Interviewer: What surface does the binder cover on this target, the microcin J25-processing protein McjB C-terminal domain-containing protein from Faecalibacterium?

The target sequence is MMDKKLAGGCHAISSVLYVVLKEVGEKPELCIGECQKRGLPPFDHSWVTLNGKIVDLAIYLPLDMRKGECGGPVVSGVDVISRGKPSIDYGITTGLLFDWNTSTVIKVPFNEYMSEFPDEKDGLWTVIENALPSSRNFDIAAMKEKYKDVKRVVVR

The starting design, a 63-residue minibinder, is MEDVKEIVKRLKKNGYSDEDIFRFLLTLIAQTKDEDEKFEYLRELLKAFKEIWKEFFEKYGFF

Backbone model:
Amino acid sequence: MMDKKLAGGCHAISSVLYVVLKEVGEKPELCIGECQKRGLPPFDHSWVTLNGKIVDLAIYLPLDMRKGECGGPVVSGVDVISRGKPSIDYGITTGLLFDWNTSTVIKVPFNEYMSEFPDEKDGLWTVIENALPSSRNFDIAAMKEKYKDVKRVVVR
Amino acid sequence: MEDVKEIVKRLKKNGYSDEDIFRFLLTLIAQTKDEDEKFEYLRELLKAFKEIWKEFFEKYGFF
């Protein structure tokens, strides 16, 4: 069930970042949970951590909010645009249910999510192929097998 | 050594694509042991990522 709404920018962007970092030998985590900017309602979001630090481009362009409303991209405790402290709390406990889209993204096998991205041949694996160094013999079947057991880290 | 922001500027001036710059930064990330340098490379990586995928995600109304 990979329609356009399930593709959600934050889930897709974070999944691509996760894979490219894994492929160059890093050990990122692919996180999904709720986030909040002070004064706004909590929202469902996906992000990456590396060495325990947030790496999140998607916060700059959230689907249901204006561009930049939640600040700029976040890398390791820094808002990349303001150069100051991020305005977002990541992985908060709200007691709320995830929206249907986020719940579905959590449930769908990761390799299916990557492969079934709407309206794109080979889904997000095409993105990975174009992003990696030295990918002369990129093999989508091998990537599906390598990443078949990935589970998103649900942060509550 | 040289500030990664200046290296990226020089690569752009010499006609390298955002994809080339992205791959270069990934290589630097894989090679560096210094955490502060690694996160500086990641900041530049996210800038390149945004440019590479702008059209892709604009197609779906996300940008």

Designer: A largely hydrophobic face of helices, strands and loops, with charged target residues such as E26 and E120 among them. The binder meets it mainly through its second and third helices and its tail. All structures and outcomes here are computed predictions, untested by experiment.

Interviewer: The first step is R43H, in the binder's third helix. The arginine hydrogen-bonds to the backbone of target V75 and lies against V75, V78 and V80. Is the edit predicted to hurt or help binding?

Designer: It helps, and becomes the current lead. H43 keeps only the V80 contact, while binder F39 gains target V78 and binder W53 gains target I13. A compact ring may suit these valines better than a long, charged chain.

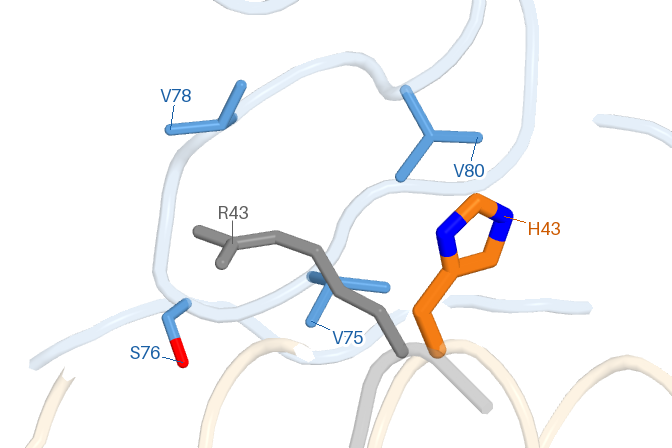
R43H beside target V75, V78 and V80, with the old side chain gray, the new one orange and target residues blue. The close-ups each come from a single predicted structure, whose polar contacts are dashed; the text follows the consensus of the predictions, so the two can differ.

Interviewer: In the second helix, F22 rests on target V20 and A131. Is F22Y likely to hurt the interaction?

Designer: Yes, the prediction is far worse. Tyrosine touches the same residues, but binder L46 loses target V55. The added hydroxyl may be unwelcome on this nonpolar patch.

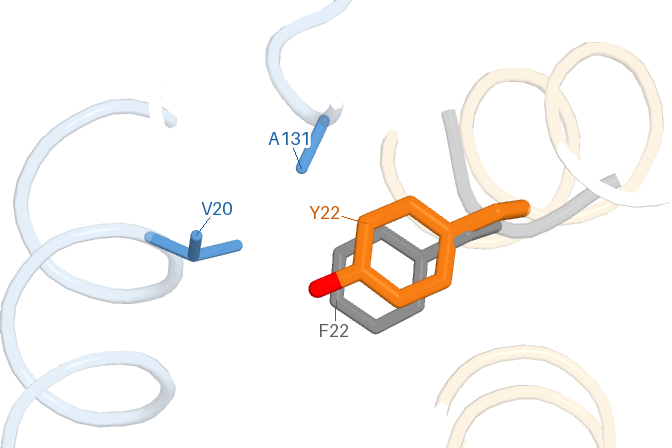
F22Y with target V20 and A131.

Interviewer: A30, further along that helix, touches target V24. Would A30L be expected to improve on the current lead?

Designer: No, it's a large setback, and the complex can no longer be modelled with confidence. There may be too little room for leucine against V24.

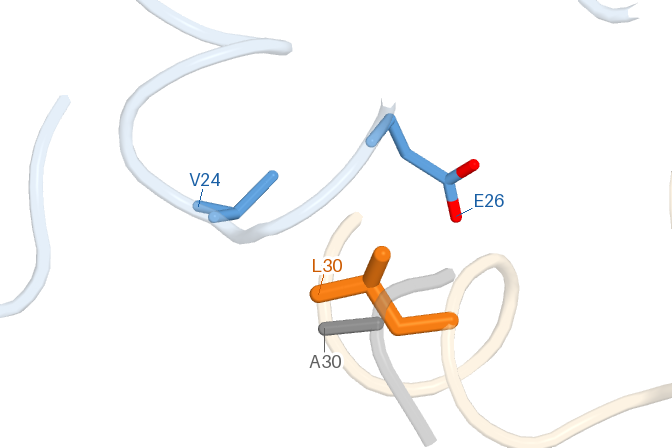
A30L with target V24 and E26.

Interviewer: G61, in the binder's tail, makes a backbone hydrogen bond to target K5. Is predicted binding worse after G61Y?

Designer: No, it's about the same, so glycine stays. The tyrosine leans against that lysine in place of the hydrogen bond, perhaps an even trade.

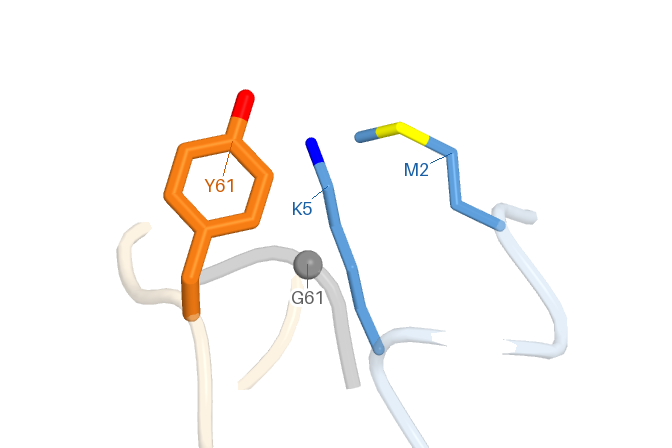
G61Y with target M2 and K5, the old binder overlaid on the new pose.

Interviewer: Binder K50 lies against target L57, Y60 and L61, near the like-charged target K67. Does K50R hurt or help in the model?

Designer: Neither, and lysine stays. Arginine keeps the leucines and loses target Y60. Both side chains offer a long stem and a positive tip, which probably makes them interchangeable here.

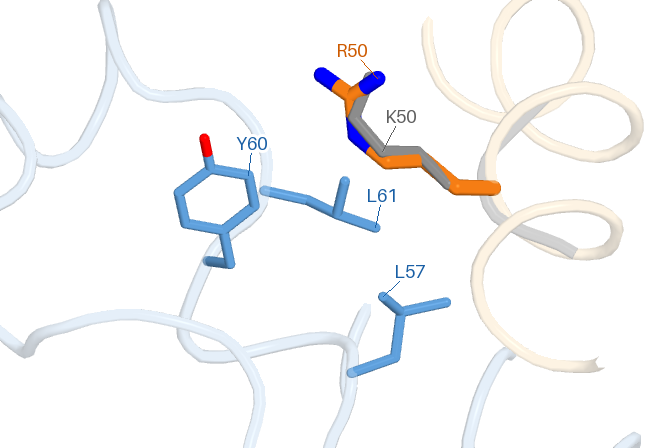
K50R with target L57, Y60 and L61.

Interviewer: F39, in the third helix, covers target V75, S76 and V78. Is F39M likely to weaken the interaction?

Designer: Yes, by a wide predicted margin. Methionine reaches the same residues, but binder L46 loses target V55 and binder K50 loses target L57. The flat, rigid ring may seat this helix in a way a flexible chain cannot.

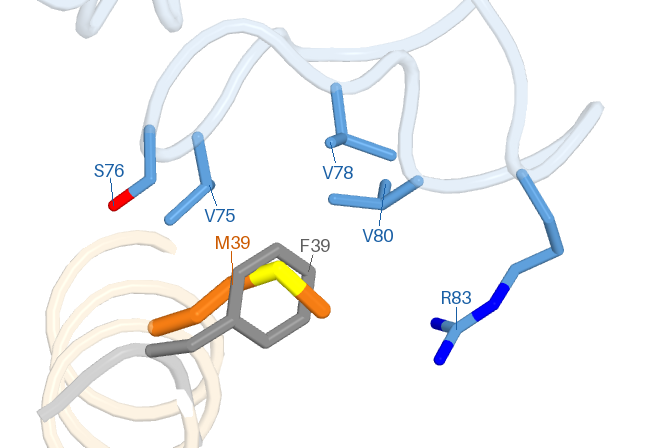
F39M with target V75, S76, V78 and V80.

Interviewer: Back to F22, against target V20 and A131. Would swapping in F22H improve the predicted binding?

Designer: No, it's a major setback. Histidine touches A131 and hydrogen-bonds to its backbone, but loses V20. Taken with tyrosine, that suggests this spot prefers a wholly nonpolar ring.

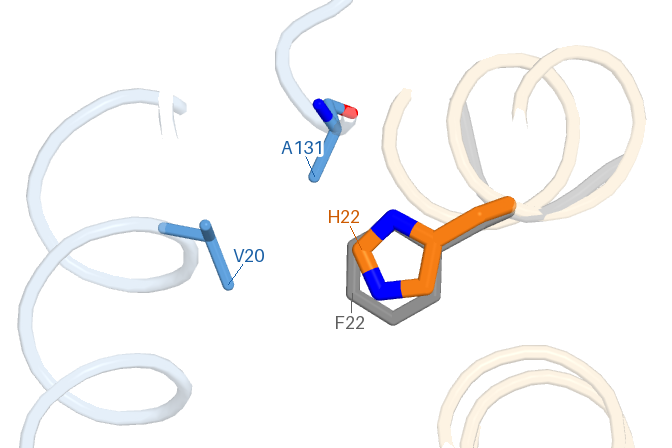
F22H with target V20 and A131.

Interviewer: L26, in the binder's second helix, touches target V20, V24 and P133. Is the L26V variant modelled as a poorer binder?

Designer: Yes, much poorer. Valine loses V24, and binder I29 loses target E26. It is probably too short to span the patch, and its early branching suits a helix less well.

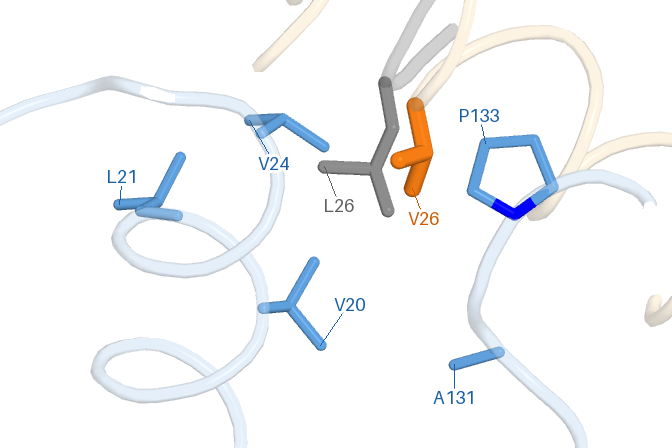
L26V with target V20, V24 and P133.

Interviewer: E35, in the third helix, only grazes target N51. Is E35R predicted to hurt or help?

Designer: It hurts badly, leaving no reliable model of the complex. So faint a contact doesn't explain that. One possibility is that the reversed charge is repelled by target K53, which is also part of this site.

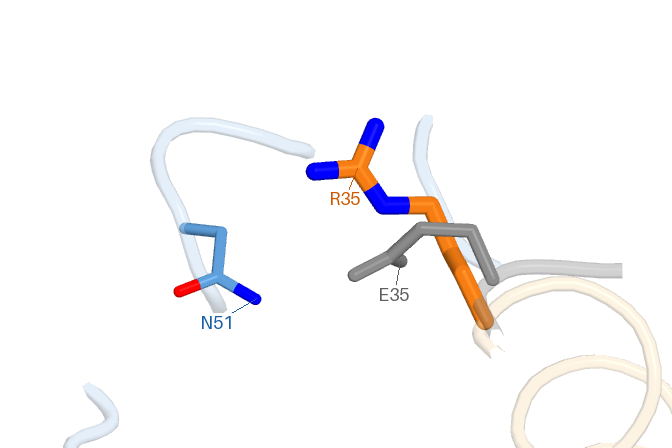
E35R with target N51.

Interviewer: Binder L26 still spans target V20, V24 and P133. Is L26M likely to harm the interaction?

Designer: Yes, the model rates it far worse. Methionine holds the valines but loses P133, and binder Y60 loses its hydrogen bond to target E120. Valine and methionine each miss part of the patch, so leucine's shape seems to matter.

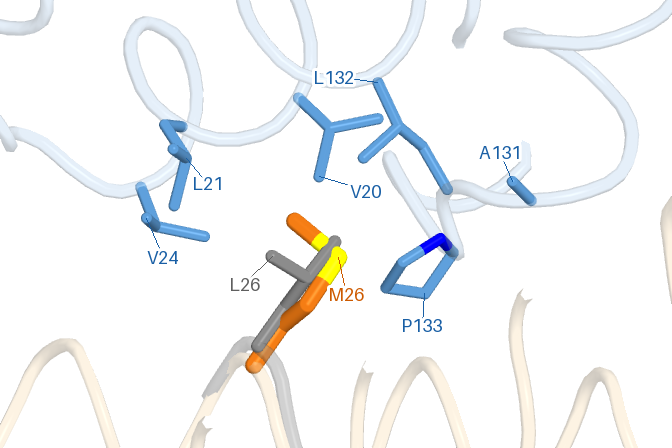
L26M with target V20, V24 and P133.

Interviewer: F57, late in the third helix, touches target I13. Would F57Y be a predicted improvement?

Designer: No, a setback, though milder than the others so far. Tyrosine makes no lasting target contact, and binder F62 loses target K5 and F117. The hydroxyl may turn the ring away from a greasy surface.

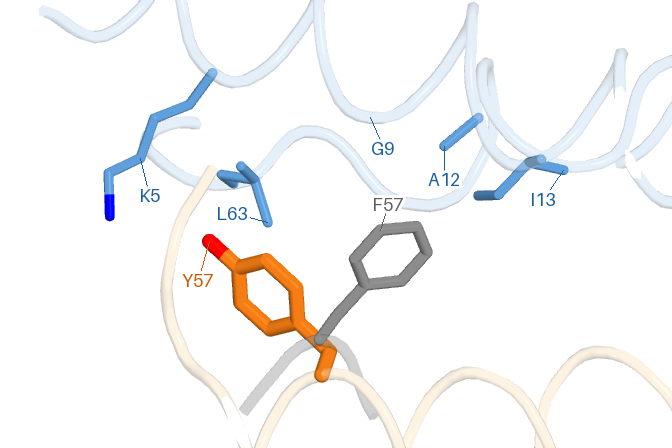
F57Y with target G9, A12 and I13.

Interviewer: Return to A30, beside target V24. Is binding expected to be worse after A30M?

Designer: Yes, far worse. Methionine still touches V24, but binder L46 loses target V55. As with leucine, extra bulk may keep the binder from settling closely.

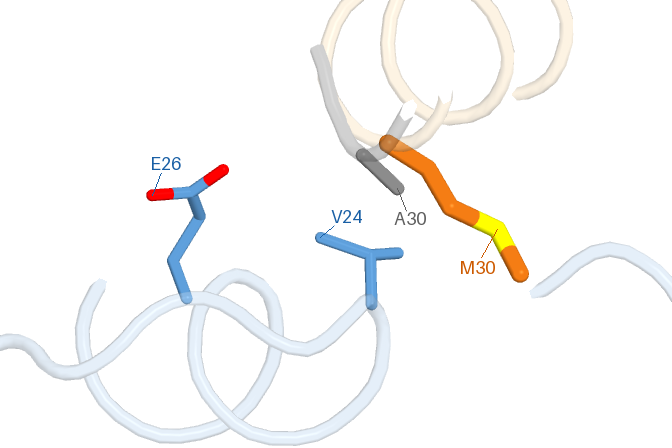
A30M with target V24 and E26.

Interviewer: The current lead's H43 rests on target V80. Does H43F hurt or help the prediction?

Designer: It hurts greatly, and the binder's placement becomes uncertain. A ring alone evidently isn't enough. Phenylalanine may be too large, or lack polarity that this position needs.

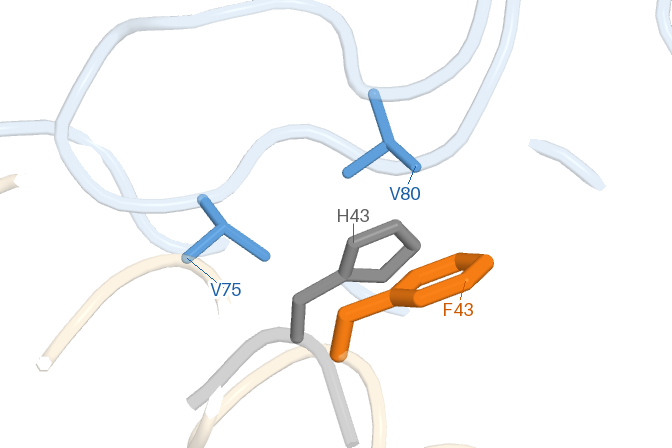
H43F with target V75 and V80.

Interviewer: L46, midway along the third helix, meets target L17, V55 and L57. Is L46I likely to hurt?

Designer: Yes, predicted binding is much worse. Isoleucine keeps L57 and picks up target P73, but loses L17 and V55. Binder E35 gains a hydrogen bond to target N51, which doesn't compensate. Moving the branch toward the backbone probably spoils the fit in this hydrophobic pocket.

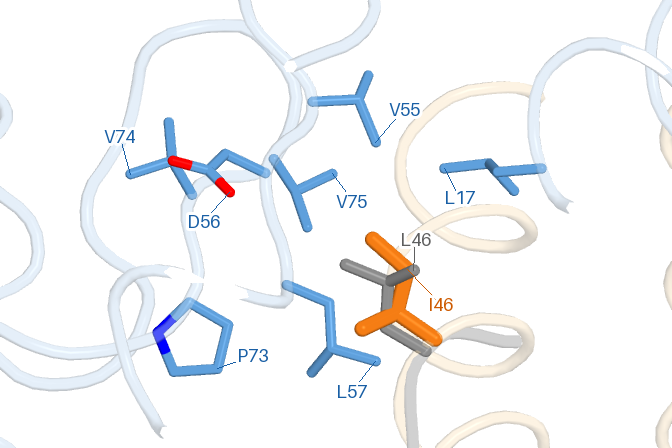
L46I with target L17, V55, L57 and P73.

Interviewer: Binder W53 lies against target A12, I13 and V16. Would W53Y improve on the current lead in the model?

Designer: No, it's a lateral change, and tryptophan stays. Tyrosine keeps only I13, so the contacts don't explain the tie. The position may simply tolerate another large aromatic.

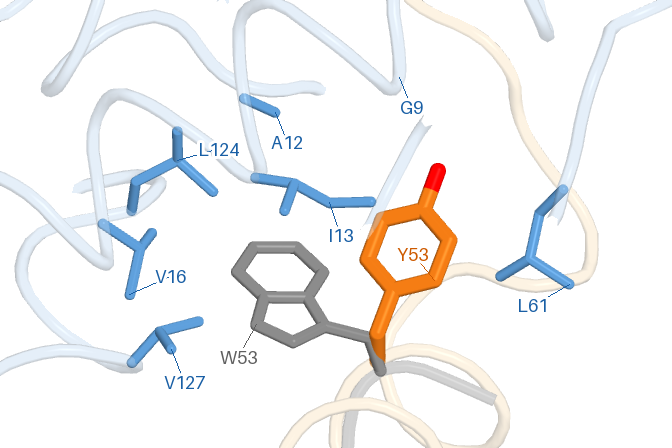
W53Y with target A12, I13 and V16.

Interviewer: Again at H43, next to target V80, is predicted binding worse after H43N?

Designer: Yes, far worse. Asparagine still touches V80, though binder W53 loses target I13 and binder R23 trades its contact with target A131 for a backbone hydrogen bond to L132. Histidine beats arginine, phenylalanine and asparagine, so its combination of ring shape, size and polarity may be what counts.

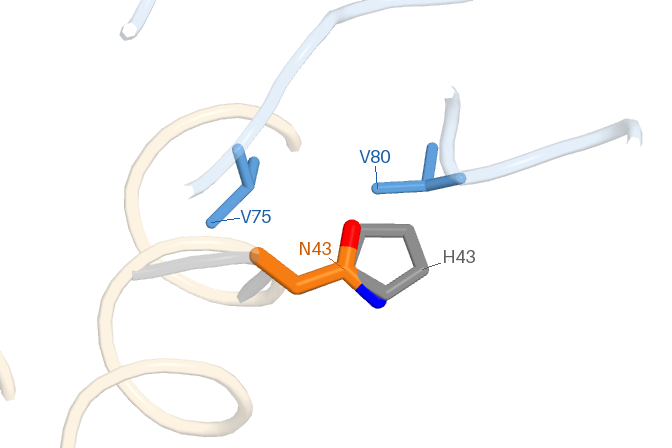
H43N with target V75 and V80.

Interviewer: I29, in the second helix, touches target E26. Is I29V expected to hurt or help?

Designer: It helps, and becomes the current lead. Valine keeps E26. Binder L42 gains target L50, and binder W53 leaves target I13 for A131 and a hydrogen bond to the V127 backbone, while binder K50 loses target L57 and Y60. Trimming a methyl group may let the binder settle slightly differently.

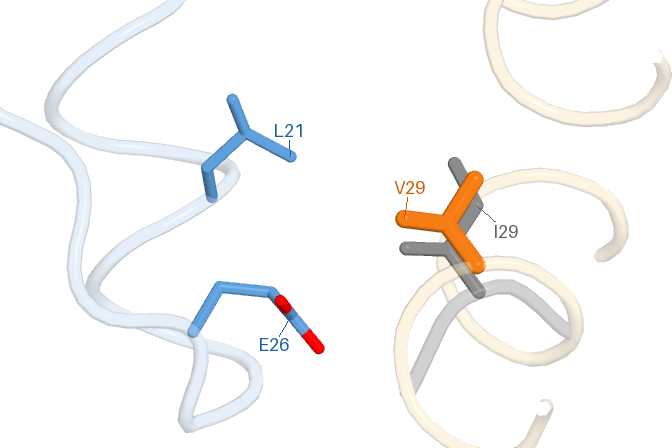
I29V with target L21 and E26.

Interviewer: In that lead, F39 covers target V75 and V78. Is F39L likely to hurt the interaction?

Designer: Yes, it's predicted to be far worse. Leucine touches target S76 and V78 but loses V75, and binder L42 loses target L50. As with methionine, hydrophobicity alone doesn't seem to replace the ring.

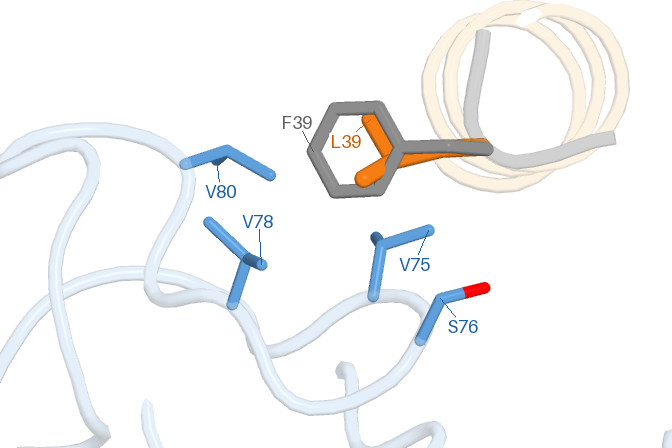
F39L with target V75, S76 and V78.

Interviewer: Which design comes out best overall?

Designer: The one carrying I29V/R43H. It is predicted to bind far better than the start, with a confidently modelled interface.

Its sequence is MEDVKEIVKRLKKNGYSDEDIFRFLLTLVAQTKDEDEKFEYLHELLKAFKEIWKEFFEKYGFF

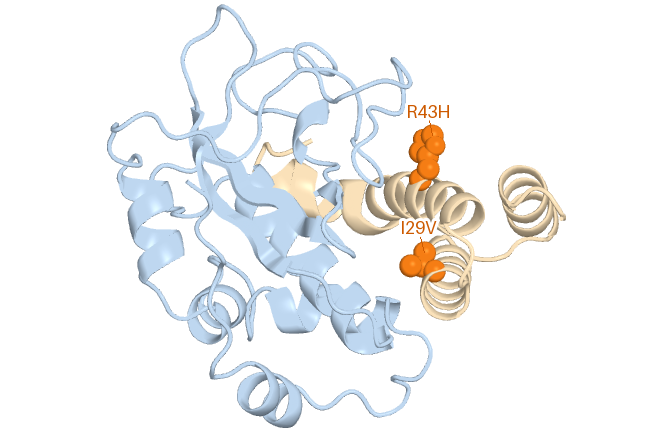
The final complex, with the target pale blue, the binder pale orange and the side chains that differ from the start as orange spheres.

Interviewer: What does this target want from a binder?

Designer: The predictions favor closely fitted hydrophobic side chains. On the binder's second helix, that means phenylalanine at 22 against target V20 and A131, and leucine at 26 across target V20, V24 and P133. Nearby, smaller does better, with valine at 29 and alanine at 30.

On the third helix, they favor phenylalanine at 39 over target V75 and V78, histidine at 43 by target V80, leucine at 46 among target L17, V55 and L57, and phenylalanine at 57 on target I13. Binder F49, F56, Y60, F62 and F63 extend the aromatic contact, although no step varies them. Salt bridges join binder E35 to target K53, binder K38 to target E26, and binder K59 to target E120.

The model allows some freedom, accepting arginine at binder position 50 and tyrosine at 53 or 61. It argues against polar rings at 22 and 57, bulk at 30, arginine at 35, losing the ring at 39, and even similar-looking replacements for the leucines at 26 and 46.